Nanobody design against an ArsR-family regulator

The target is an ArsR-family transcriptional regulator from Actinomycetes.

Target sequence: MVEARFDAVIHAPLRLRICGLLRPVDGLDFALLRDSLEVSDATLSKHVKTLTAAGYVTSRKAASTERSDGRRIMWLSLTGPGRLAFDGHVRALREIVGTGS

Starting nanobody, numbered sequentially along the chain: QVQLQESGGGLVQAGGSLRLSCAASGNDVRILNMGWYRQAPGKERELVAGITIFGSTKYADSVKGRFTISRDNAKNTVYLQMNSLKPEDTAVYYCAVESARRLPSSGRYTYWGQGTQVTVSS

All structures and effects described here are computed, not measured, and may not reflect real binding.

Candidate 1. R30F+P104S makes the binder bind the target better, by prediction. In CDR1, R30 lies against target L21 and P24 and hydrogen-bonds to the backbone of G20. F30 gives up that bond but extends to V25, a plausible fit of an aromatic ring to a nonpolar patch. In CDR3, S104 only grazes target D26, where the proline rested, and binder S105 gains contact with target W75. Neither mutation can be credited alone, and the pair becomes the baseline.

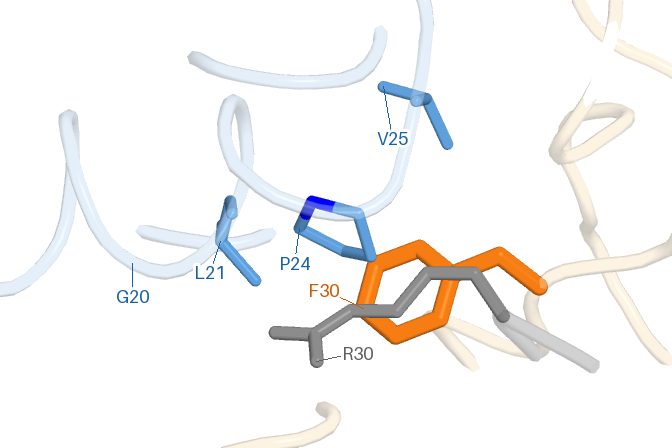
R30F beside target G20, L21, P24 and V25, with the old side chain in gray, the new one in orange and target residues in blue. Dashes in these pictures mark polar contacts in a single prediction; a bond that most other predictions lack is treated as absent in the text.

Candidate 2. The R102W form of the binder is predicted to grip the target less tightly. R102, in CDR3, skims the target loop at P24, V25 and D26, while tryptophan keeps only a faint contact with D26. Binder Y109 also leaves target E66. The large ring finds no surface to cover, and losing a positive charge near an aspartate may add to the cost. R102 stays.

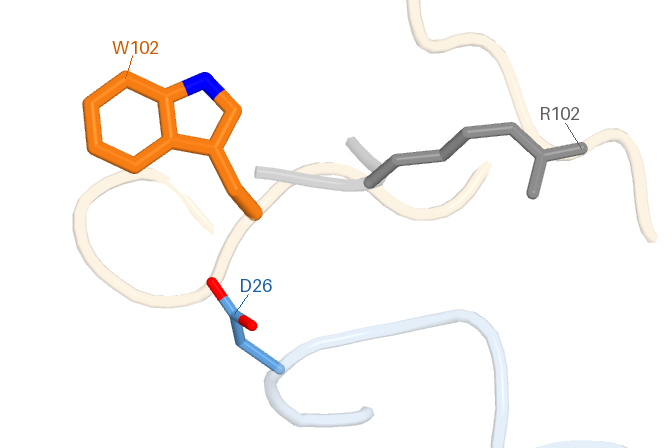
R102W near target D26, with the old binder laid onto the new pose.

Candidate 3. S105E has a computed effect that is neutral for binding. The CDR3 serine rests against W75 on a target strand. Glutamate keeps that contact, reaches target G27, forms a salt bridge with R60 and hydrogen-bonds to S77, while binder Y109 loses target E66. The new polar bonds may only repay the cost of taking a charged group out of water. The baseline is unchanged.

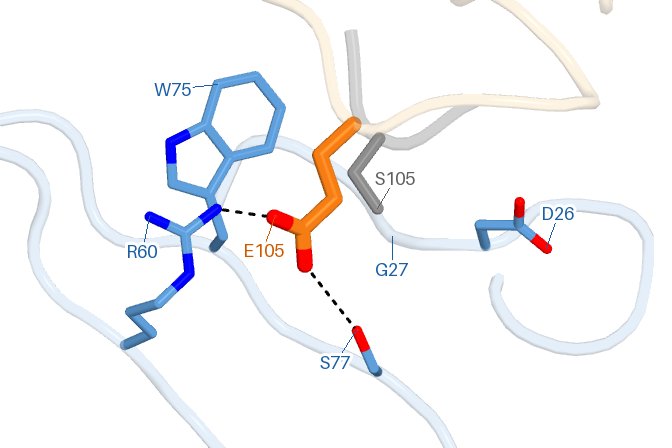
S105E with target D26, G27, R60, W75 and S77.

Candidate 4. In comparison to the baseline, the binder carrying F30S shows a predicted loss of affinity. Phenylalanine covers target L21, P24 and V25, whereas serine falls short of L21 and hardly reaches the other two. Binder Y109 again loses target E66. This single change suggests that the ring contributes by covering the nonpolar patch, and F30 is kept.

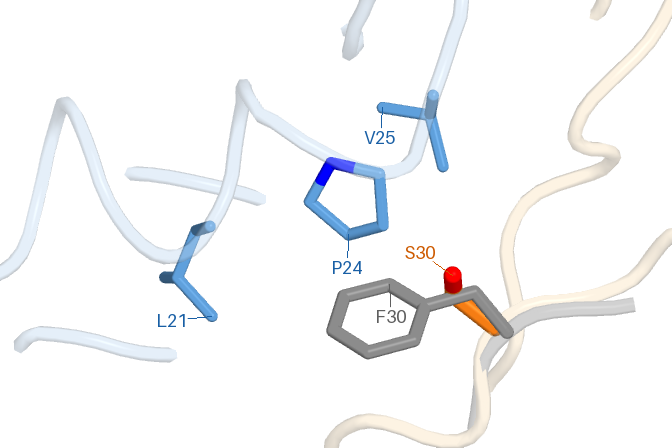
F30S with target L21, P24 and V25.

Candidate 5. Against the target, the S104R variant is predicted to perform on par with the baseline. Serine and arginine both make only glancing contact with target D26. No salt bridge forms, so placing a positive residue near an acidic one is apparently not enough at this point in CDR3. S104 remains.

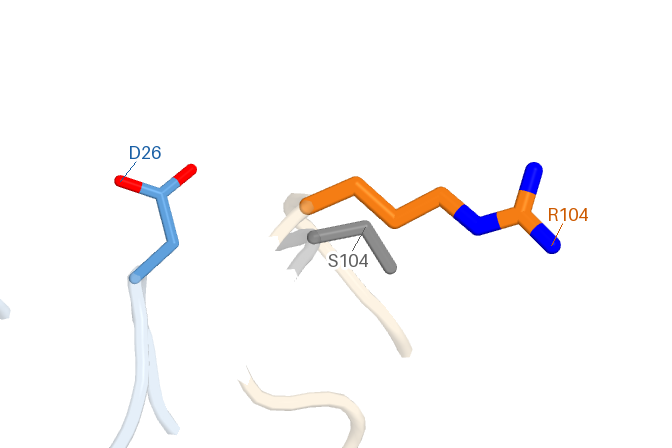
S104R near target D26.

Candidate 6. Owing to S105M, the modelled complex strengthens. Methionine keeps the serine's contact with target W75 and adds G27. Glutamate reached both of these too, without benefit, so the likely advantage is a flexible, nonpolar side chain that can lie against the tryptophan ring with no charge to bury. M105 joins the baseline.

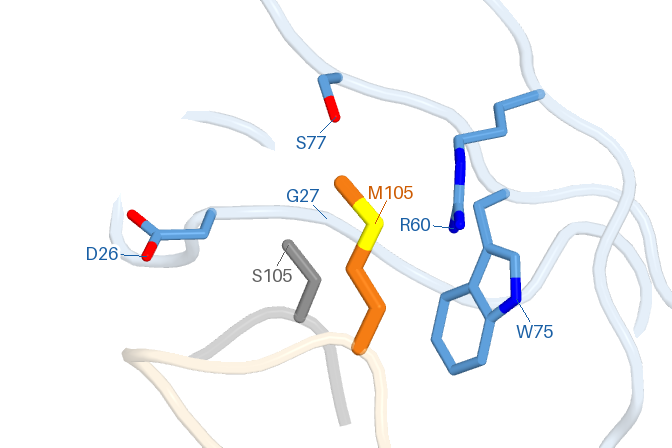
S105M with target D26, G27, R60, W75 and S77.

Candidate 7. L32F+F54T is predicted to make the binder bind far worse. In CDR1, binder L32 sits against target L28 and L32. Phenylalanine also reaches target L21, which binder F30 now loses. In CDR2, F54 lies across the target's helical residues R17, L21 and L37, and threonine trades all of this for a hydrogen bond to the backbone of S36. Crowding at 32 and lost nonpolar cover at 54 could each be responsible. Both mutations are dropped.

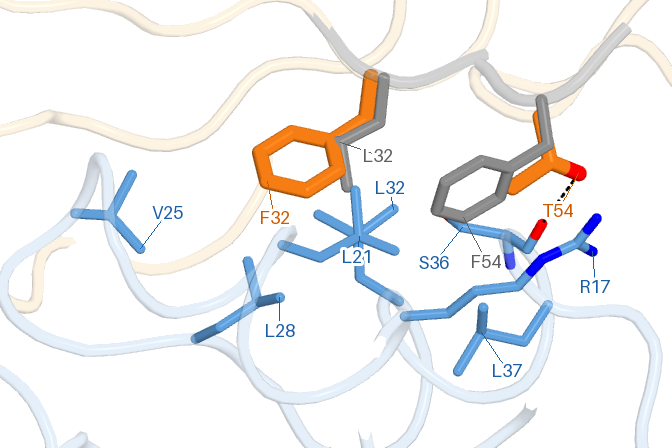
L32F+F54T with target R17, L21, V25, L28, L32, S36 and L37.

Candidate 8. The S56H form is expected to grip the target about as tightly as the baseline. S56, in CDR2, hydrogen-bonds to E38 on a target loop, and histidine leans against the same glutamate without that bond. Either the exchange is even or this contact matters little. The baseline keeps serine.

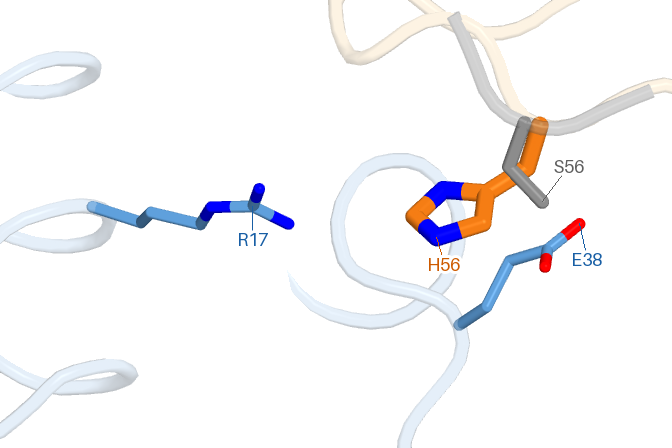
S56H with target R17 and E38.

Candidate 9. F30D+L32S has a predicted effect that is strongly unfavorable for binding. In the baseline, these CDR1 residues cover target L21, P24, V25, L28 and L32. The variant cannot be placed reliably on the target, so its contacts are unknown. A charged residue and a small polar one are probably poor partners for so nonpolar a surface, though their effects cannot be separated. Neither is kept.

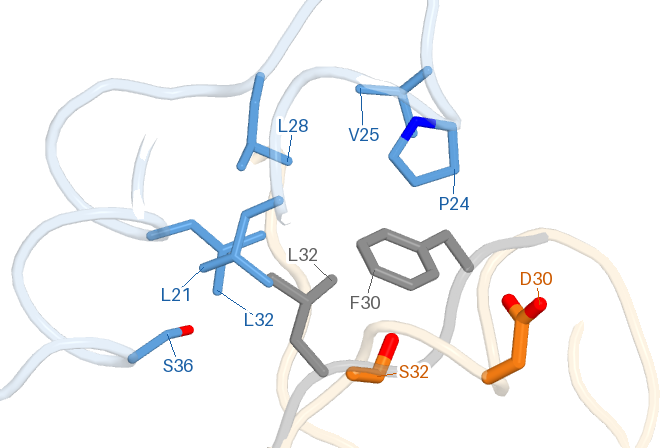
F30D+L32S laid onto the earlier design's pose, with target L21, P24, V25, L28, L32 and S36.

Candidate 10. Compared with the baseline, the binder carrying I53W+R102Y shows a large loss of predicted affinity. In CDR2, tryptophan touches target L21 just as isoleucine does, adding bulk but no new partner. R102, which in this baseline makes a backbone-to-backbone hydrogen bond with target D26, gives way to a tyrosine that rests on P24 and V25 without it. Binder M105 gains target R60. The lost bond may matter, and the result echoes R102W, but I53W could share the blame. The pair is discarded.

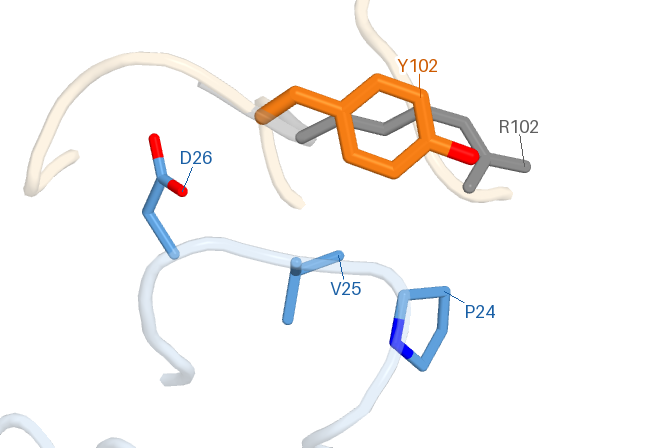
R102Y with target P24, V25 and D26.

Candidate 11. The R102K+L103R variant performs better than the baseline in the prediction. K102 preserves the backbone hydrogen bond to target D26, and R103, like the leucine before it, only brushes that residue. The contacts do not explain the gain. Extra positive charge near an acidic loop, or the removal of an exposed leucine, might contribute. Both mutations are carried forward.

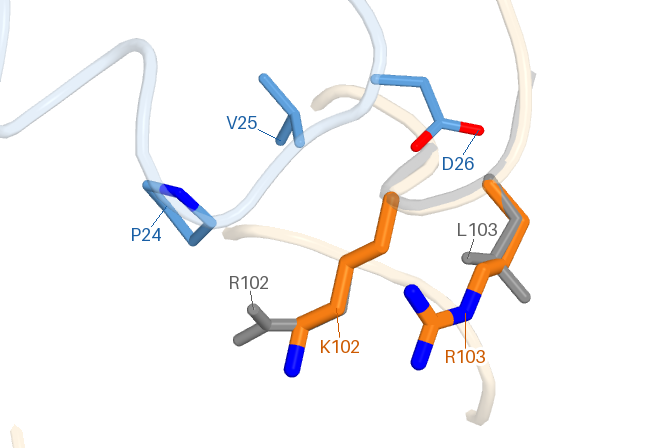
R102K+L103R with target P24, V25 and D26.

Candidate 12. With G107L, the modelled complex weakens. This CDR3 glycine sits lightly by target D29, E66, I73 and W75, and leucine presses against S64, E66, I73 and W75. Elsewhere, binder L32 loses target L28 and binder Y109 loses E66. The added side chain may push the binder out of position, or the loop may need glycine's backbone freedom. G107 stays.

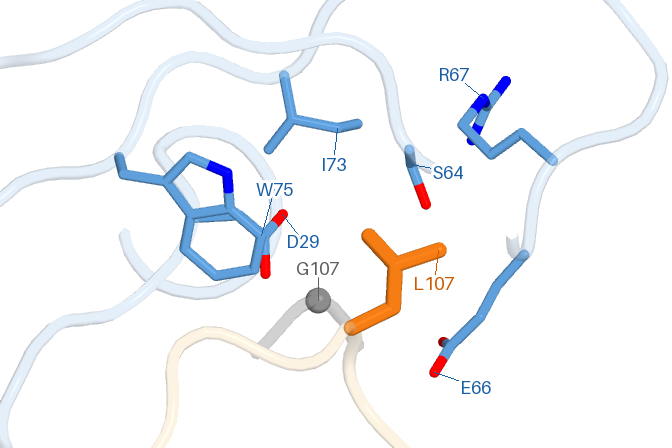
G107L with target D29, S64, E66, R67, I73 and W75.

Candidate 13. L32W makes the binder bind much worse, according to the prediction. Tryptophan retains the leucine's contacts with target L28 and L32 and adds L21. Its neighbors give way, however: binder F30 loses target L21 and V25, and binder N33 no longer rests on target S36. As with L32F, a larger ring seems to take space that the rest of CDR1 needs, and here the mutation is tested alone. Leucine is retained.

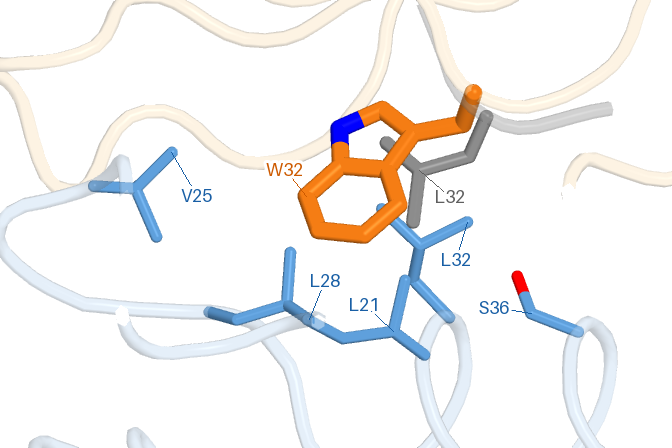
Binder mutation L32W with target L21, V25, L28, L32 and S36.

Candidate 14. The Y109N form is predicted to hold the target about as tightly as the baseline does. The CDR3 tyrosine lies against target E66, which the shorter asparagine scarcely reaches. That contact thus appears to be worth little, and its loss is unlikely to explain the earlier setbacks in which it disappeared. Y109 remains.

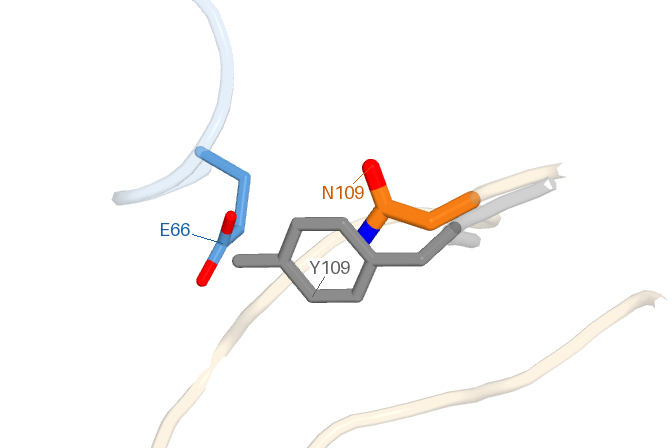
Y109N near target E66.

Candidate 15. R103K comes out as neutral for predicted binding. Both side chains are positive, and both have only marginal contact with target D26. Nothing specific to arginine seems to be required here, although this swap does not test whether the charge itself matters. The baseline keeps R103.

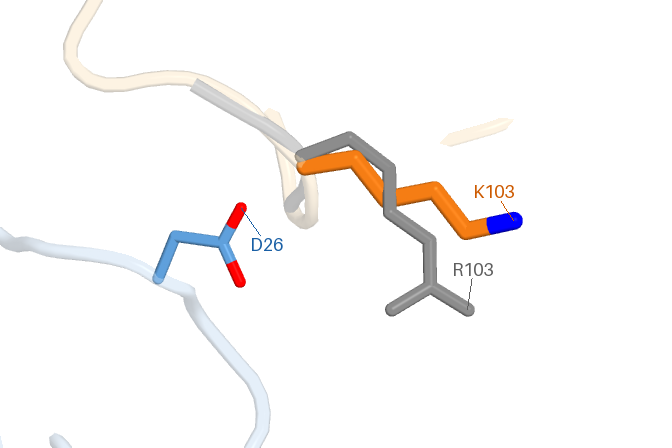
R103K near target D26.

Candidate 16. Relative to the baseline, the binder carrying F30W+R108I shows a steep fall in predicted affinity. F30 covers target L21, P24 and V25. R108, in CDR3, lies against target L32, forms a salt bridge with D35 and takes part in backbone hydrogen bonds with A31 and E66. The variant yields no trustworthy arrangement of the complex. Isoleucine cannot supply arginine's polar side-chain bonds, and tryptophan may be too large at 30, but the cause cannot be assigned. Both are dropped.

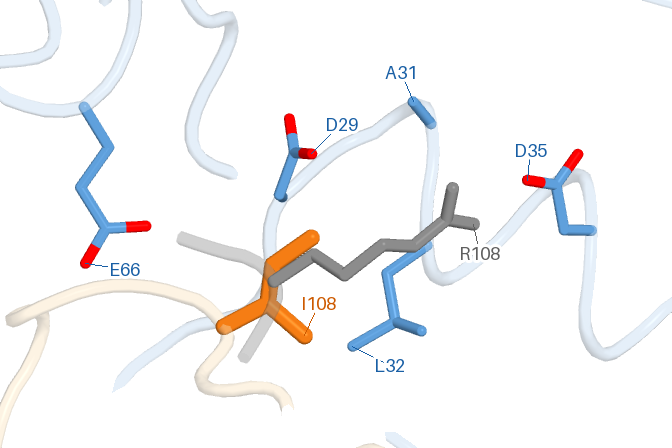
R108I with target D29, A31, L32, D35 and E66.

Candidate 17. Against the target, the E98L variant is predicted to outperform the baseline. E98, in CDR3, rests on target L32, and leucine contacts both that residue and D35. The mutation probably helps by matching leucine with leucine and removing a negative charge from the vicinity of an aspartate. The surrounding contacts also shift. Binder L32 trades target L28 for S36, and binder N33 now hydrogen-bonds to the backbone of S36. Target E38 loses its hydrogen bond to binder S56 and gains a salt bridge with binder K58. L98 enters the baseline.

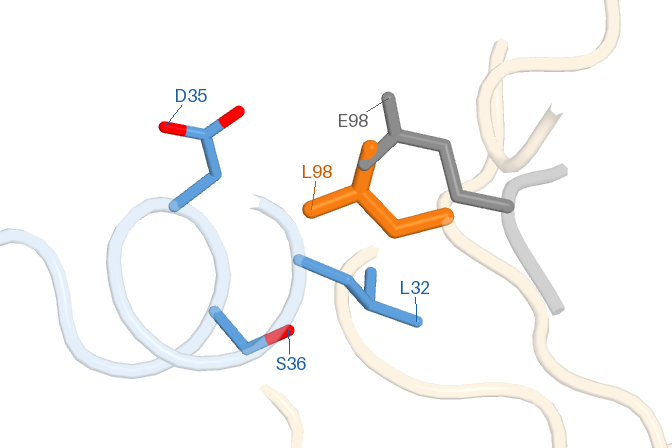
E98L with target L32, D35 and S36.

Candidate 18. Owing to Y109R, the complex is expected to weaken. In the baseline containing L98, Y109 lies along the target helix at A31, L32 and D35 and hydrogen-bonds to D35. Arginine leaves this site and only grazes E66. Binder R108 returns to target L32 and D35, while binder L32 loses target L21 and S36. The contrast with the neutral Y109N suggests that the tyrosine matters once it occupies the helix site, though the replacements also differ. Y109 is kept.

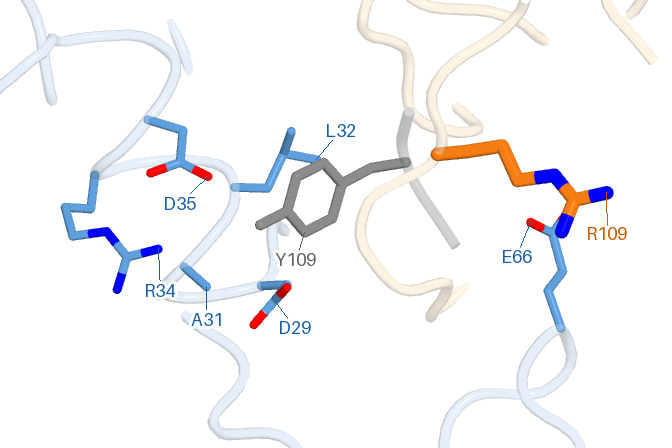
Y109R with target D29, A31, L32, R34, D35 and E66.

Candidate 19. L32F+M105G is predicted to make binding far worse. Phenylalanine at binder position 32 keeps target L21 and S36 but exchanges target L32 for L28. M105, by now settled against the target's strand residues A62, I73 and W75, becomes a glycine that hardly touches G27 and W75. Binder F30 also loses target L21, and binder Y109 loses target A31 and L32. Crowding in CDR1 and an uncovered strand surface are both plausible causes. Neither mutation is adopted.

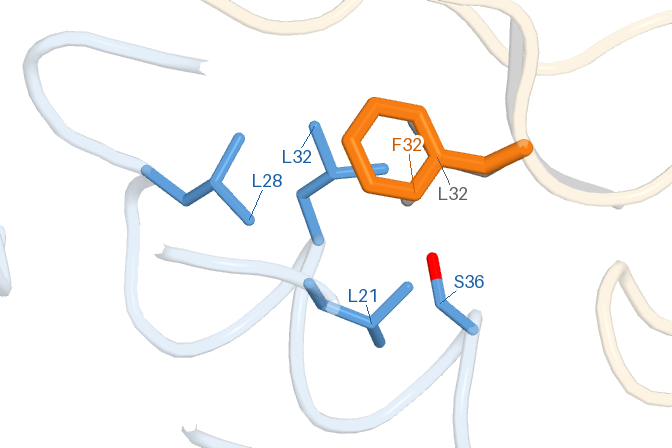
Binder mutation L32F with target L21, L28, L32 and S36.

The best design is candidate 17, which carries R30F+E98L+R102K+L103R+P104S+S105M. It is predicted to bind far better than the starting nanobody, and its interface is modelled with confidence.

Final sequence: QVQLQESGGGLVQAGGSLRLSCAASGNDVFILNMGWYRQAPGKERELVAGITIFGSTKYADSVKGRFTISRDNAKNTVYLQMNSLKPEDTAVYYCAVLSARKRSMSGRYTYWGQGTQVTVSS

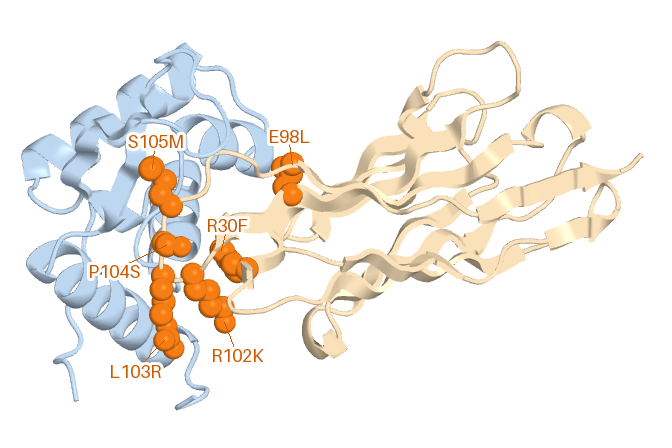
The final complex, with the target in pale blue, the binder in pale orange and the side chains that differ from the start as orange spheres.

The predictions favor a binder that covers this target's nonpolar surfaces with side chains of the appropriate size. Phenylalanine suits binder position 30, over target L21, P24 and V25. Leucine suits position 32, against target L21, L32 and S36, and position 98, against target L32 and D35. Methionine at 105 covers target A62, I73 and W75. Binder I53 and F54 complete the cover around target L21, although neither is tested alone.

Polar contacts accompany this core. Binder N33 bonds to the backbone of target S36, K58 pairs with target E38, and the backbone of K102 bonds to target D26. With L98 present, the predictions favor tyrosine over arginine at 109, where it lies on the helix and bonds to target D35. Binder positions 56, 103 and 104 tolerate the single swaps tried.

The predictions disfavor aromatic rings at binder positions 32 and 102, serine at 30, leucine in place of G107, and a return to glutamate at 98. Removing the side-chain contacts of F54, M105 or R108 also warrants caution, though that evidence comes from paired mutations. Extra contacts alone do not improve predicted binding here, especially when a bulkier residue displaces its neighbors from the target.